Mutational analysis of a minibinder against a DUF721 domain-containing protein

The target was a DUF721 domain-containing protein from a Gammaproteobacteria bacterium.

Target sequence: MKKISSFLPKHVINKQDLLTHINTQLNHILEDKLKTKVTITSIKDNILIVFCEDSSVATLMRFEKHRYLKLLNQNSRIKILDMKICI

Starting minibinder sequence: SEFDLDIKEFEKFADKKSDGFLEKYKDELGEDLPDVREYIRSYARSMVRAIKKVAKKDPKAARRYVKKAMMLFNSLIDAMMDAMEELAEEEDG

In silico complex, binder last:
């Protein structure tokens, strides 16, 4: 019988490591003015959930979405299908 | 201060989400329930410490950071729910 109290933290840690990796990649490609205003908060079905500080940041992210997805997928551990931009 | 209210808002949110998860899976968790509850609480305390650091440096940013922290806490709960679903699939196989 698996011990759930050991399995859950390991699963969460694996998800957090992936998020950290992709957030680091995004911060490398973001313009300096955006680096502190954009955070990937989760990944669902290979879609990034992206928190933006305000509507100006969200508009820029939506405009640049295709370019960022292309750049992120160049070295990604997983295939990233889309970004959902949230405020 | 308004900052203390923001932290209490996060804590209420985290407690509600934690309780919902633990109640949903209480039978599956069984004897593991106290350990899992403490894991979630420890995670929430870590996030409160992070909120306090942001607020000390930039009090105006604290509310935005609380909103981000709530989204990140939801992500934790979702990851744990996914893990419970994976365990259920293994039992069926």
């Amino acid at each position: 019988m698996k011990k759930i109290s050991s399995f859950l933290p390991k699963h969460v840690i694996n998800k957090q490591d992936l998020l950290t990796h992709i957030n680091t990649q995004l911060n490398h490609i973001l313009e300096d003015k955006l680096k502190t205003k954009v955070t990937i908060t989760s990944i669902k079905d290979n879609i990034l959930i992206v928190f933006c500080e305000d509507s100006s940041v969200a508009t820029l992210m939506r405009f640049e979405k295709h370019r960022y997805l292309k750049l992120l997928n160049q070295n990604s551990r997983i295939k990233i299908l889309d970004m959902k931009i949230c405020i | 201060s308004e900052f203390d209210l923001d932290i209490k808002e996060f804590e209420k949110f985290a407690d509600k989400k934690s309780d919902g998860f633990l109640e949903k899976y209480k039978d599956e968790l069984g004897e593991d329930l106290p350990d899992v509850r403490e894991y979630i609480r420890s995670y929430a305390r870590s996030m409160v410490r992070a909120i306090k650091k942001v607020a000390k440096k930039d009090p105006k940013a604290a509310r935005r950071y609380v909103k981000k922290a709530m989204m990140l806490f939801n992500s934790l709960i979702d990851a744990m729910m996914d893990a419970m679903e994976e365990l259920a699939e293994e039992e069926d196989g």

All structures were modelled, and every binding outcome is a prediction drawn from the modelled interface rather than a measurement.

Design 1. The mutation V36I, in helix 2 of the binder, left predicted binding about level with the starting design, which served as the first template. Valine lay against target S5 and L8, and isoleucine met the same two residues. Both side chains are hydrophobic and β-branched, and the extra carbon was apparently accommodated without finding a new partner. The mutation was not retained.

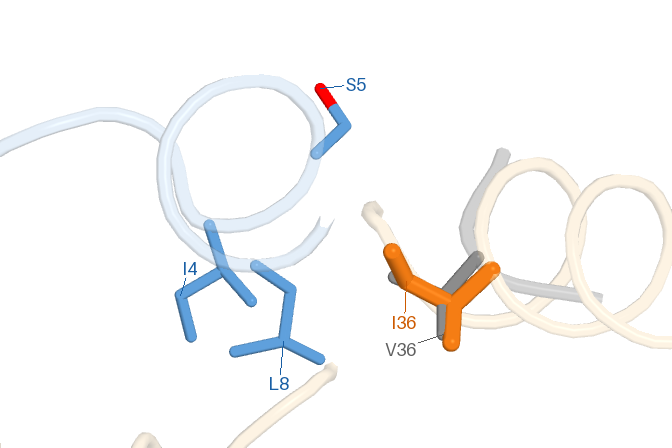
V36I beside target I4, S5 and L8, with the old side chain in gray, the new one in orange and target residues in blue. Only one of the repeated predictions is pictured each time, with dashes for its possible hydrogen bonds; the text follows the consensus of the predictions, so the two can differ.

Design 2. M80W/A83M/L87T, all in helix 3, produced a large predicted loss. In the template, binder M80 grazed target L8 and V12, A83 rested on target F7 and H11, and L87 covered target I4 and F7. The variant could not be placed reliably on the target, so its contacts are unknown. Two larger side chains may have crowded the target helix while threonine offered less hydrophobic surface, but these effects were not separated. The template was unchanged.

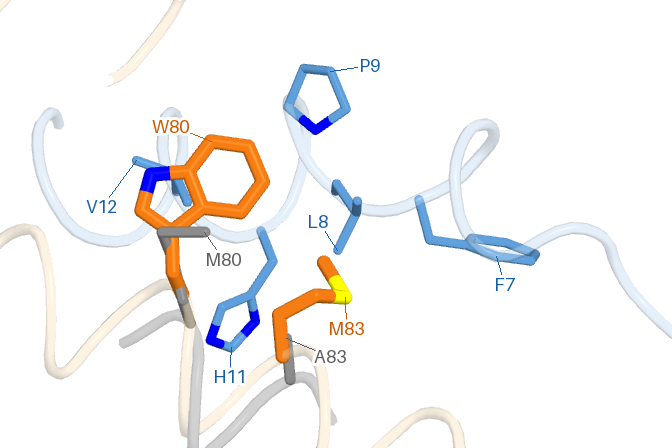
A83M and M80W with target F7, L8, P9, H11 and V12.

Design 3. A83G alone was predicted to boost binding greatly. Alanine had contacted target F7 and H11, whereas glycine formed a hydrogen bond to H11 through its backbone. Elsewhere, binder M71 gained a contact with target C86, and binder D35 lost one with target S5. Removing the methyl group plausibly let helix 3 settle closer to the target helix, which suggests that a side chain in contact can also be an obstruction. This design became the template.

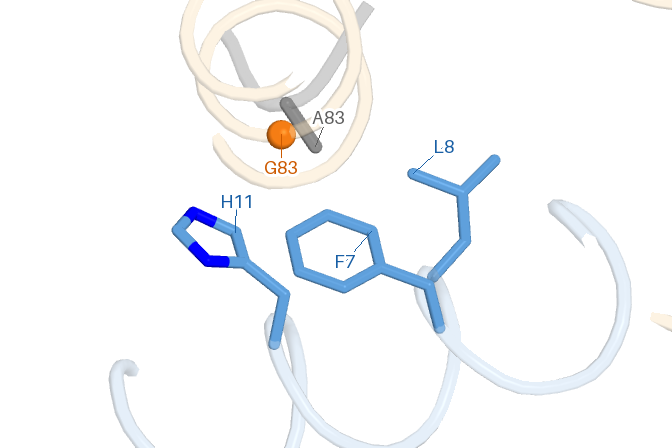
A83G with target F7, L8 and H11.

Design 4. Y39L/M71L/A79K, spanning helices 2 and 3, came out far behind in the prediction. Binder Y39 had lain against target P9, M71 against the target strand residues T41, F51 and C86, and A79 against target V12 and K15. No dependable binding arrangement emerged for the variant. The leucines may have fitted their sites poorly, and a lysine beside target K15 could add both bulk and charge repulsion, although no one mutation can be blamed. None was kept.

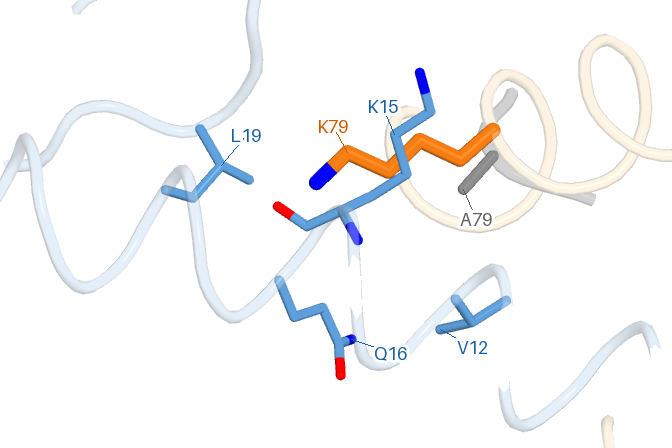
A79K near target V12, K15, Q16 and L19, with the variant superimposed on the template's pose.

Design 5. With L72F, in helix 3, predicted binding was essentially unchanged. Leucine contacted target T41, and phenylalanine kept that contact while also reaching T39 on the same strand. The site evidently had room for an aromatic ring, but the wider coverage brought no clear advantage. The template kept its leucine.

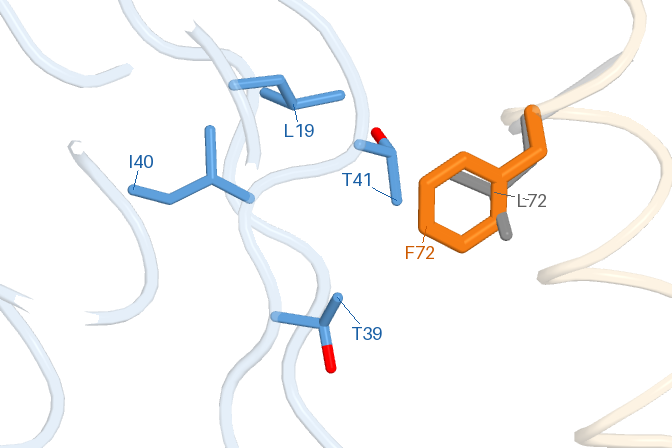
L72F with target L19, T39, I40 and T41.

Design 6. Y43F, in helix 2, was predicted to diminish binding. The tyrosine formed a hydrogen bond with target Q16, while phenylalanine made no persistent contact with the target. Because the two residues differ only by a hydroxyl group, the loss most likely reflected that bond, which the ring alone could not replace. Tyrosine was retained.

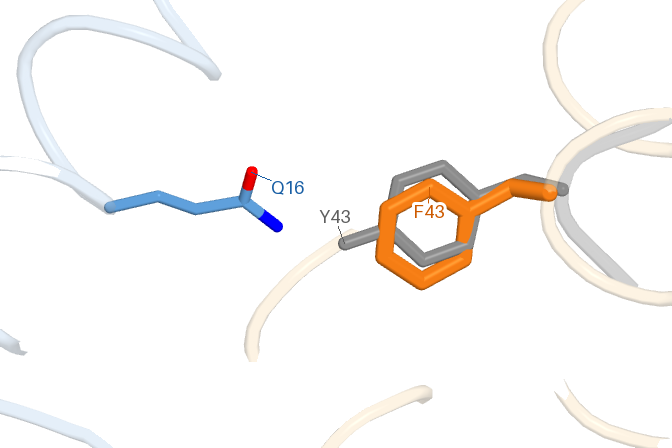
Y43F with target Q16.

Design 7. The helix 3 mutation L76Q led to a predicted loss. Leucine sat against target V12, whereas glutamine only brushed V12 and the nearby target Q16. An amide is a poor partner for the methyl groups of valine and is costly to withdraw from water unless it finds hydrogen bonds. The position therefore appeared to need a hydrophobic side chain, and leucine stayed.

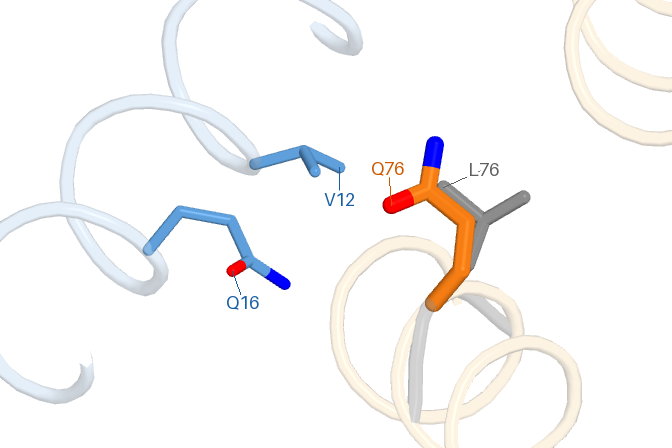
L76Q with target V12 and Q16.

Design 8. S75G, also in helix 3, came out ahead in the prediction. Serine had formed a hydrogen bond to the backbone of target T41, and glycine made only glancing contact with target T41 and S42. The contacts alone do not explain the gain. One possibility is that the serine cost more in crowding or desolvation than its bond returned. The design, now carrying S75G and A83G, became the template.

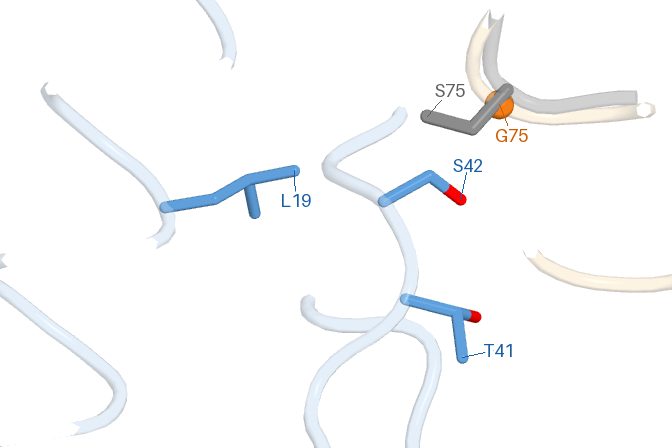
S75G with target L19, T41 and S42.

Design 9. A predicted loss followed from K68Q in helix 3. Lysine lay along target T39 and F51 and formed a hydrogen bond to T39, while glutamine kept only the F51 contact. Binder R64 and K67 each picked up a contact with target F51, which did not make up the difference. The length of lysine, and perhaps its charge, seemed better suited to this strand surface, and the mutation was dropped.

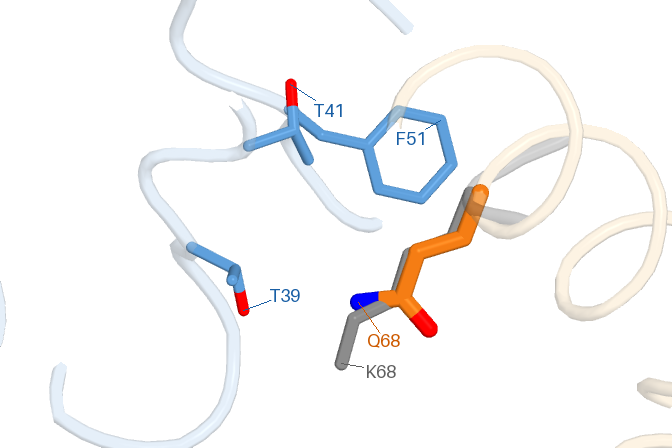
K68Q with target T39, T41 and F51.

Design 10. L29W/D35T/L87N, one mutation in each helix, was predicted to diminish binding. Binder W29 contacted target I4 as leucine had, and T35 engaged target S5 more fully than aspartate had. Binder N87 kept target F7 but gave up I4. In addition, binder V36 lost target S5 and L8, while binder M80 gained L8. A bulky ring and a polar amide may together have disturbed the hydrophobic fit around the start of the target helix. The template stood.

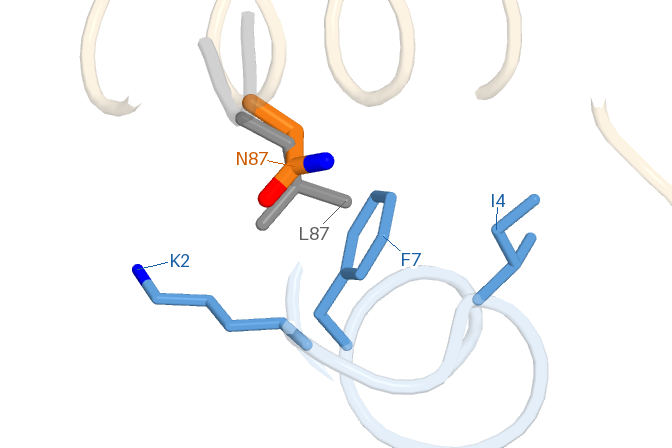
L87N with target K2, I4 and F7.

Design 11. A79T, in helix 3, made no appreciable difference to the prediction. Alanine contacted only target K15 in this template, whereas threonine touched target H11, V12 and K15 and formed a hydrogen bond to H11 through its backbone. Meanwhile, the backbone bond from binder G83 to H11 disappeared. The new interactions may simply have offset the lost one, and alanine was kept.

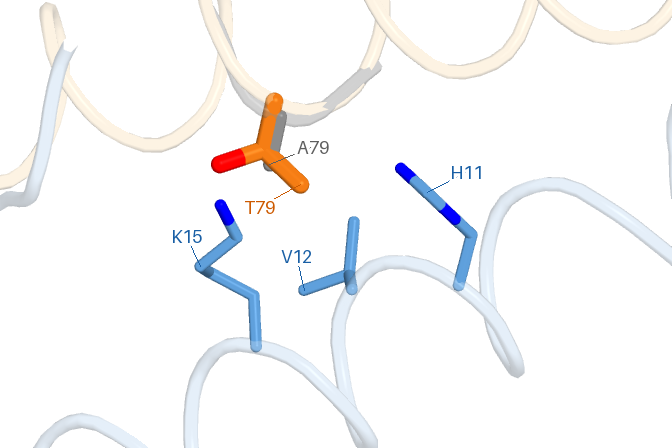
A79T with target H11, V12 and K15.

Design 12. F21V/K68Q/E86S, in helices 1 and 3, gave a large predicted loss. Binder F21 had lightly touched target L8, and E86 had done the same with target F7 and H11; neither replacement held a lasting contact. Binder Q68 kept target F51 and this time formed a hydrogen bond to target T39, though it no longer packed against that residue. Binder K67 gained a contact with F51. K68Q had been unfavorable alone and probably contributed, but these modest changes hardly account for the size of the loss. Shrinking F21 might also have loosened the binder's own core. The mutations were discarded.

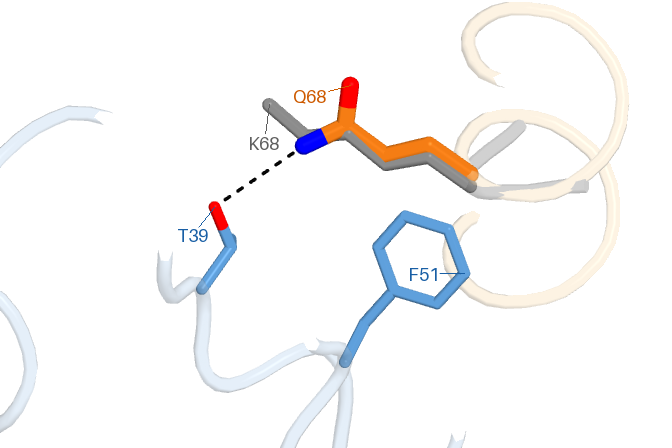
K68Q with target T39 and F51.

Design 13. L72F/D82E/E86M, all along helix 3, yielded a predicted gain. Binder F72 again spanned target T39 and T41. Binder E82 preserved the salt bridge that aspartate had made with target K15, and the longer side chain also lay against K15 and target H11 and formed a hydrogen bond to H11. Binder M86 settled onto target F7 and H11, which glutamate had only skimmed. Binder D78 gained a contact with target K44, while the hydrogen bonds from binder K68 to T39 and from binder G83 to H11 were lost. Since L72F had been neutral on an earlier template, better coverage of the target helix by E82 and M86 is the likelier explanation, although neither was tested alone. All three mutations entered the template.

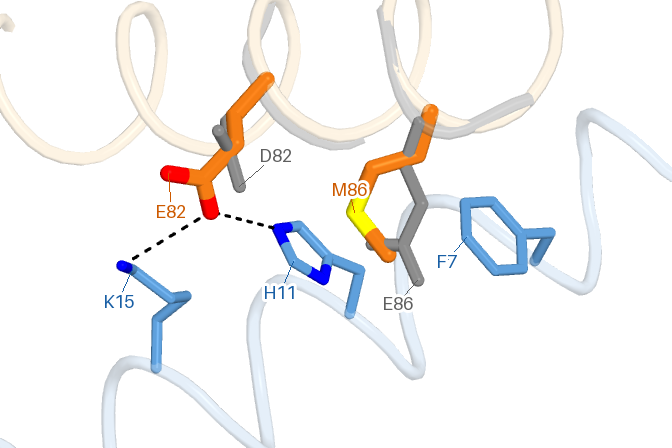
D82E and E86M with target F7, H11 and K15.

Design 14. Y39A/F72Q/E82K, in helices 2 and 3, was predicted to diminish binding sharply. In the template, binder Y39 covered target P9, F72 covered target T39 and T41, and E82 engaged target H11 and K15. The variant's position on the target was too uncertain for new contacts to be assigned. Removing two aromatic rings and placing a positive charge opposite target K15 could each have been harmful, in unknown proportion. The template was left as it was.

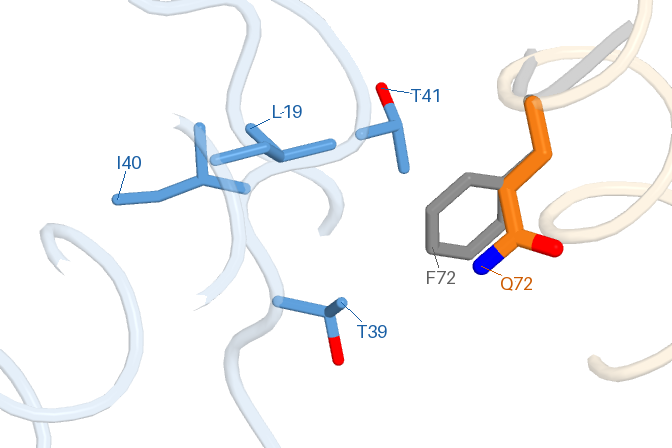
F72Q near target L19, T39, I40 and T41, with the variant superimposed on the template's pose.

Design 15. L29F/R64Y/M84W, in helices 1 and 3, fell far behind the template in the prediction. Binder F29 added target L8 to the existing I4 contact, and Y64 added target F51 to the E53 contact. Binder W84 kept I4 but lost L8, which binder M80 now touched. Binder D32 also lost its hydrogen bond to the backbone of target I4, and binder V36 parted from target S5 and L8. The larger rings around I4 may have wedged helix 2 away from the target, and tyrosine removed a positive charge beside target E53. None of the three was carried forward.

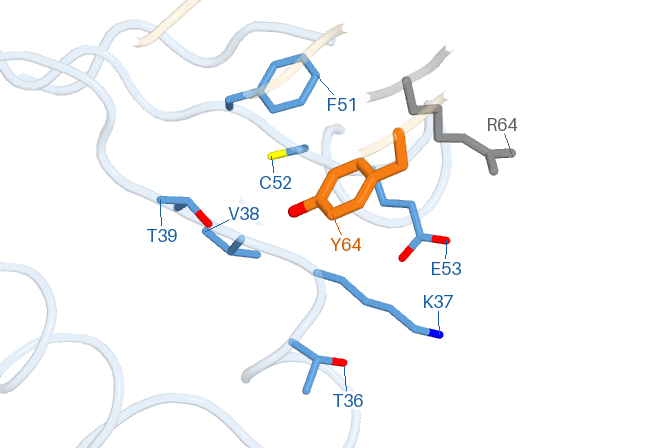
R64Y with target T36, K37, V38, T39, F51, C52 and E53.

Design 16. The single mutation G83S, in helix 3, caused a large predicted loss. Glycine made only faint contact with target F7, L8 and H11, whereas serine pressed against all three. Binder E82 no longer packed against H11, although binder D35 gained a salt bridge with target K3. Together with design 3, this suggested that the two helices approach too closely here for even a small side chain to fit comfortably. Glycine was retained.

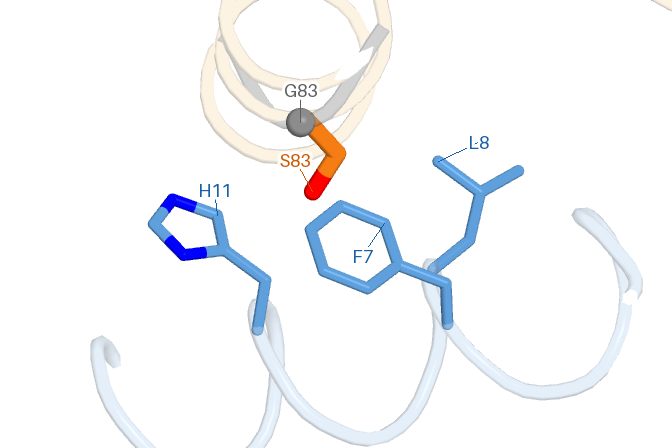
G83S with target F7, L8 and H11.

Design 17. K68N/M71F/F72T, on the part of helix 3 facing the target strands, came out behind in the prediction. Binder N68 kept target F51 but lost T39, and T72 scarcely reached target T41, where phenylalanine had covered both T39 and T41. Binder F71 met target T41, F51 and C86, just as methionine had. Reduced coverage by the two shorter, polar residues is a reasonable explanation, though an effect of M71F cannot be excluded. The template did not change.

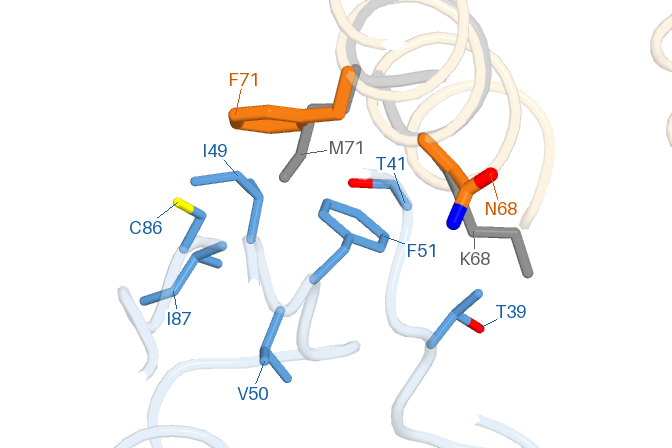
M71F and K68N with target T39, T41, I49, V50, F51, C86 and I87.

Design 18. D32W, in helix 2, resulted in a large predicted loss. Both side chains contacted target I4 and S5, but the aspartate's hydrogen bond to the I4 backbone was exchanged for one to the backbone of target M1. Further along helix 2, binder V36 lost target S5 and L8, and binder Y39 lost target P9. A small carboxylate is well suited to the exposed backbone amides at the start of a helix. Tryptophan probably removed that anchor and displaced helix 2, and it was not adopted.

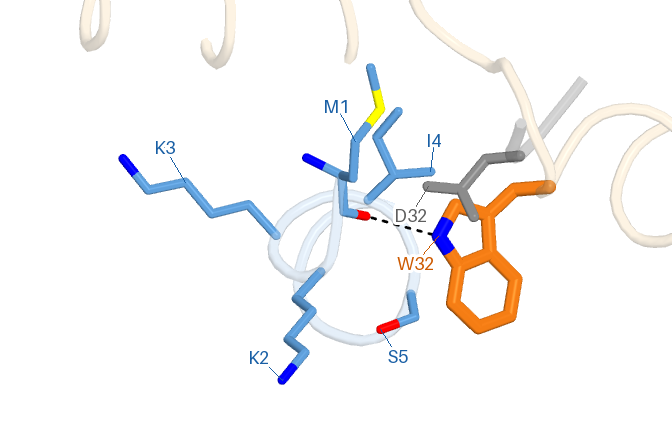
D32W with target M1, K2, K3, I4 and S5.

The best design overall was design 13, which carried L72F/S75G/D82E/A83G/E86M relative to the starting sequence. It came out far ahead of the start in the prediction, and its interface was modelled with confidence.

Final minibinder sequence: SEFDLDIKEFEKFADKKSDGFLEKYKDELGEDLPDVREYIRSYARSMVRAIKKVAKKDPKAARRYVKKAMMFFNGLIDAMMEGMEMLAEEEDG

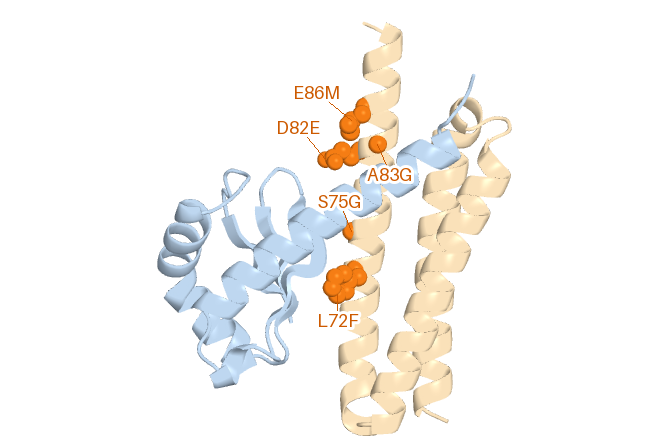
The final complex, with the target in pale blue, the binder in pale orange and the side chains that differ from the start as orange spheres.

Along the target's N-terminal helical region, the predictions favored a close approach with hydrophobic residues on either side. The clearest preference was for glycine at binder position 83, opposite target F7, L8 and H11, where alanine and serine both fared far worse. Around it, binder L29, M84 and L87 enclosed target I4, valine or isoleucine at 36 met target S5 and L8, Y39 covered target P9, L76 covered target V12, and M86 lay on target F7 and H11. The favored polar residues each had a defined partner: aspartate at 32 for the backbone of target I4, tyrosine at 43 for target Q16 and, on the evidence of combined mutations only, glutamate at 82 for target H11 and K15.

Against the target strands, the predictions favored lysine at binder position 68 across target T39 and F51, leucine or phenylalanine at 72 over target T41, and glycine at 75. Binder M71 bridged target T41, F51 and C86, but was never varied alone. The changes they disfavored were any added side chain tried at 83, polar replacements for hydrophobic contacts, removal of the Y43 hydroxyl, and designs with bulky aromatics around target I4 or lysine facing target K15. Additional contacts did not by themselves bring a predicted gain, particularly when they came at the expense of the fit between binder helix 2 and the target.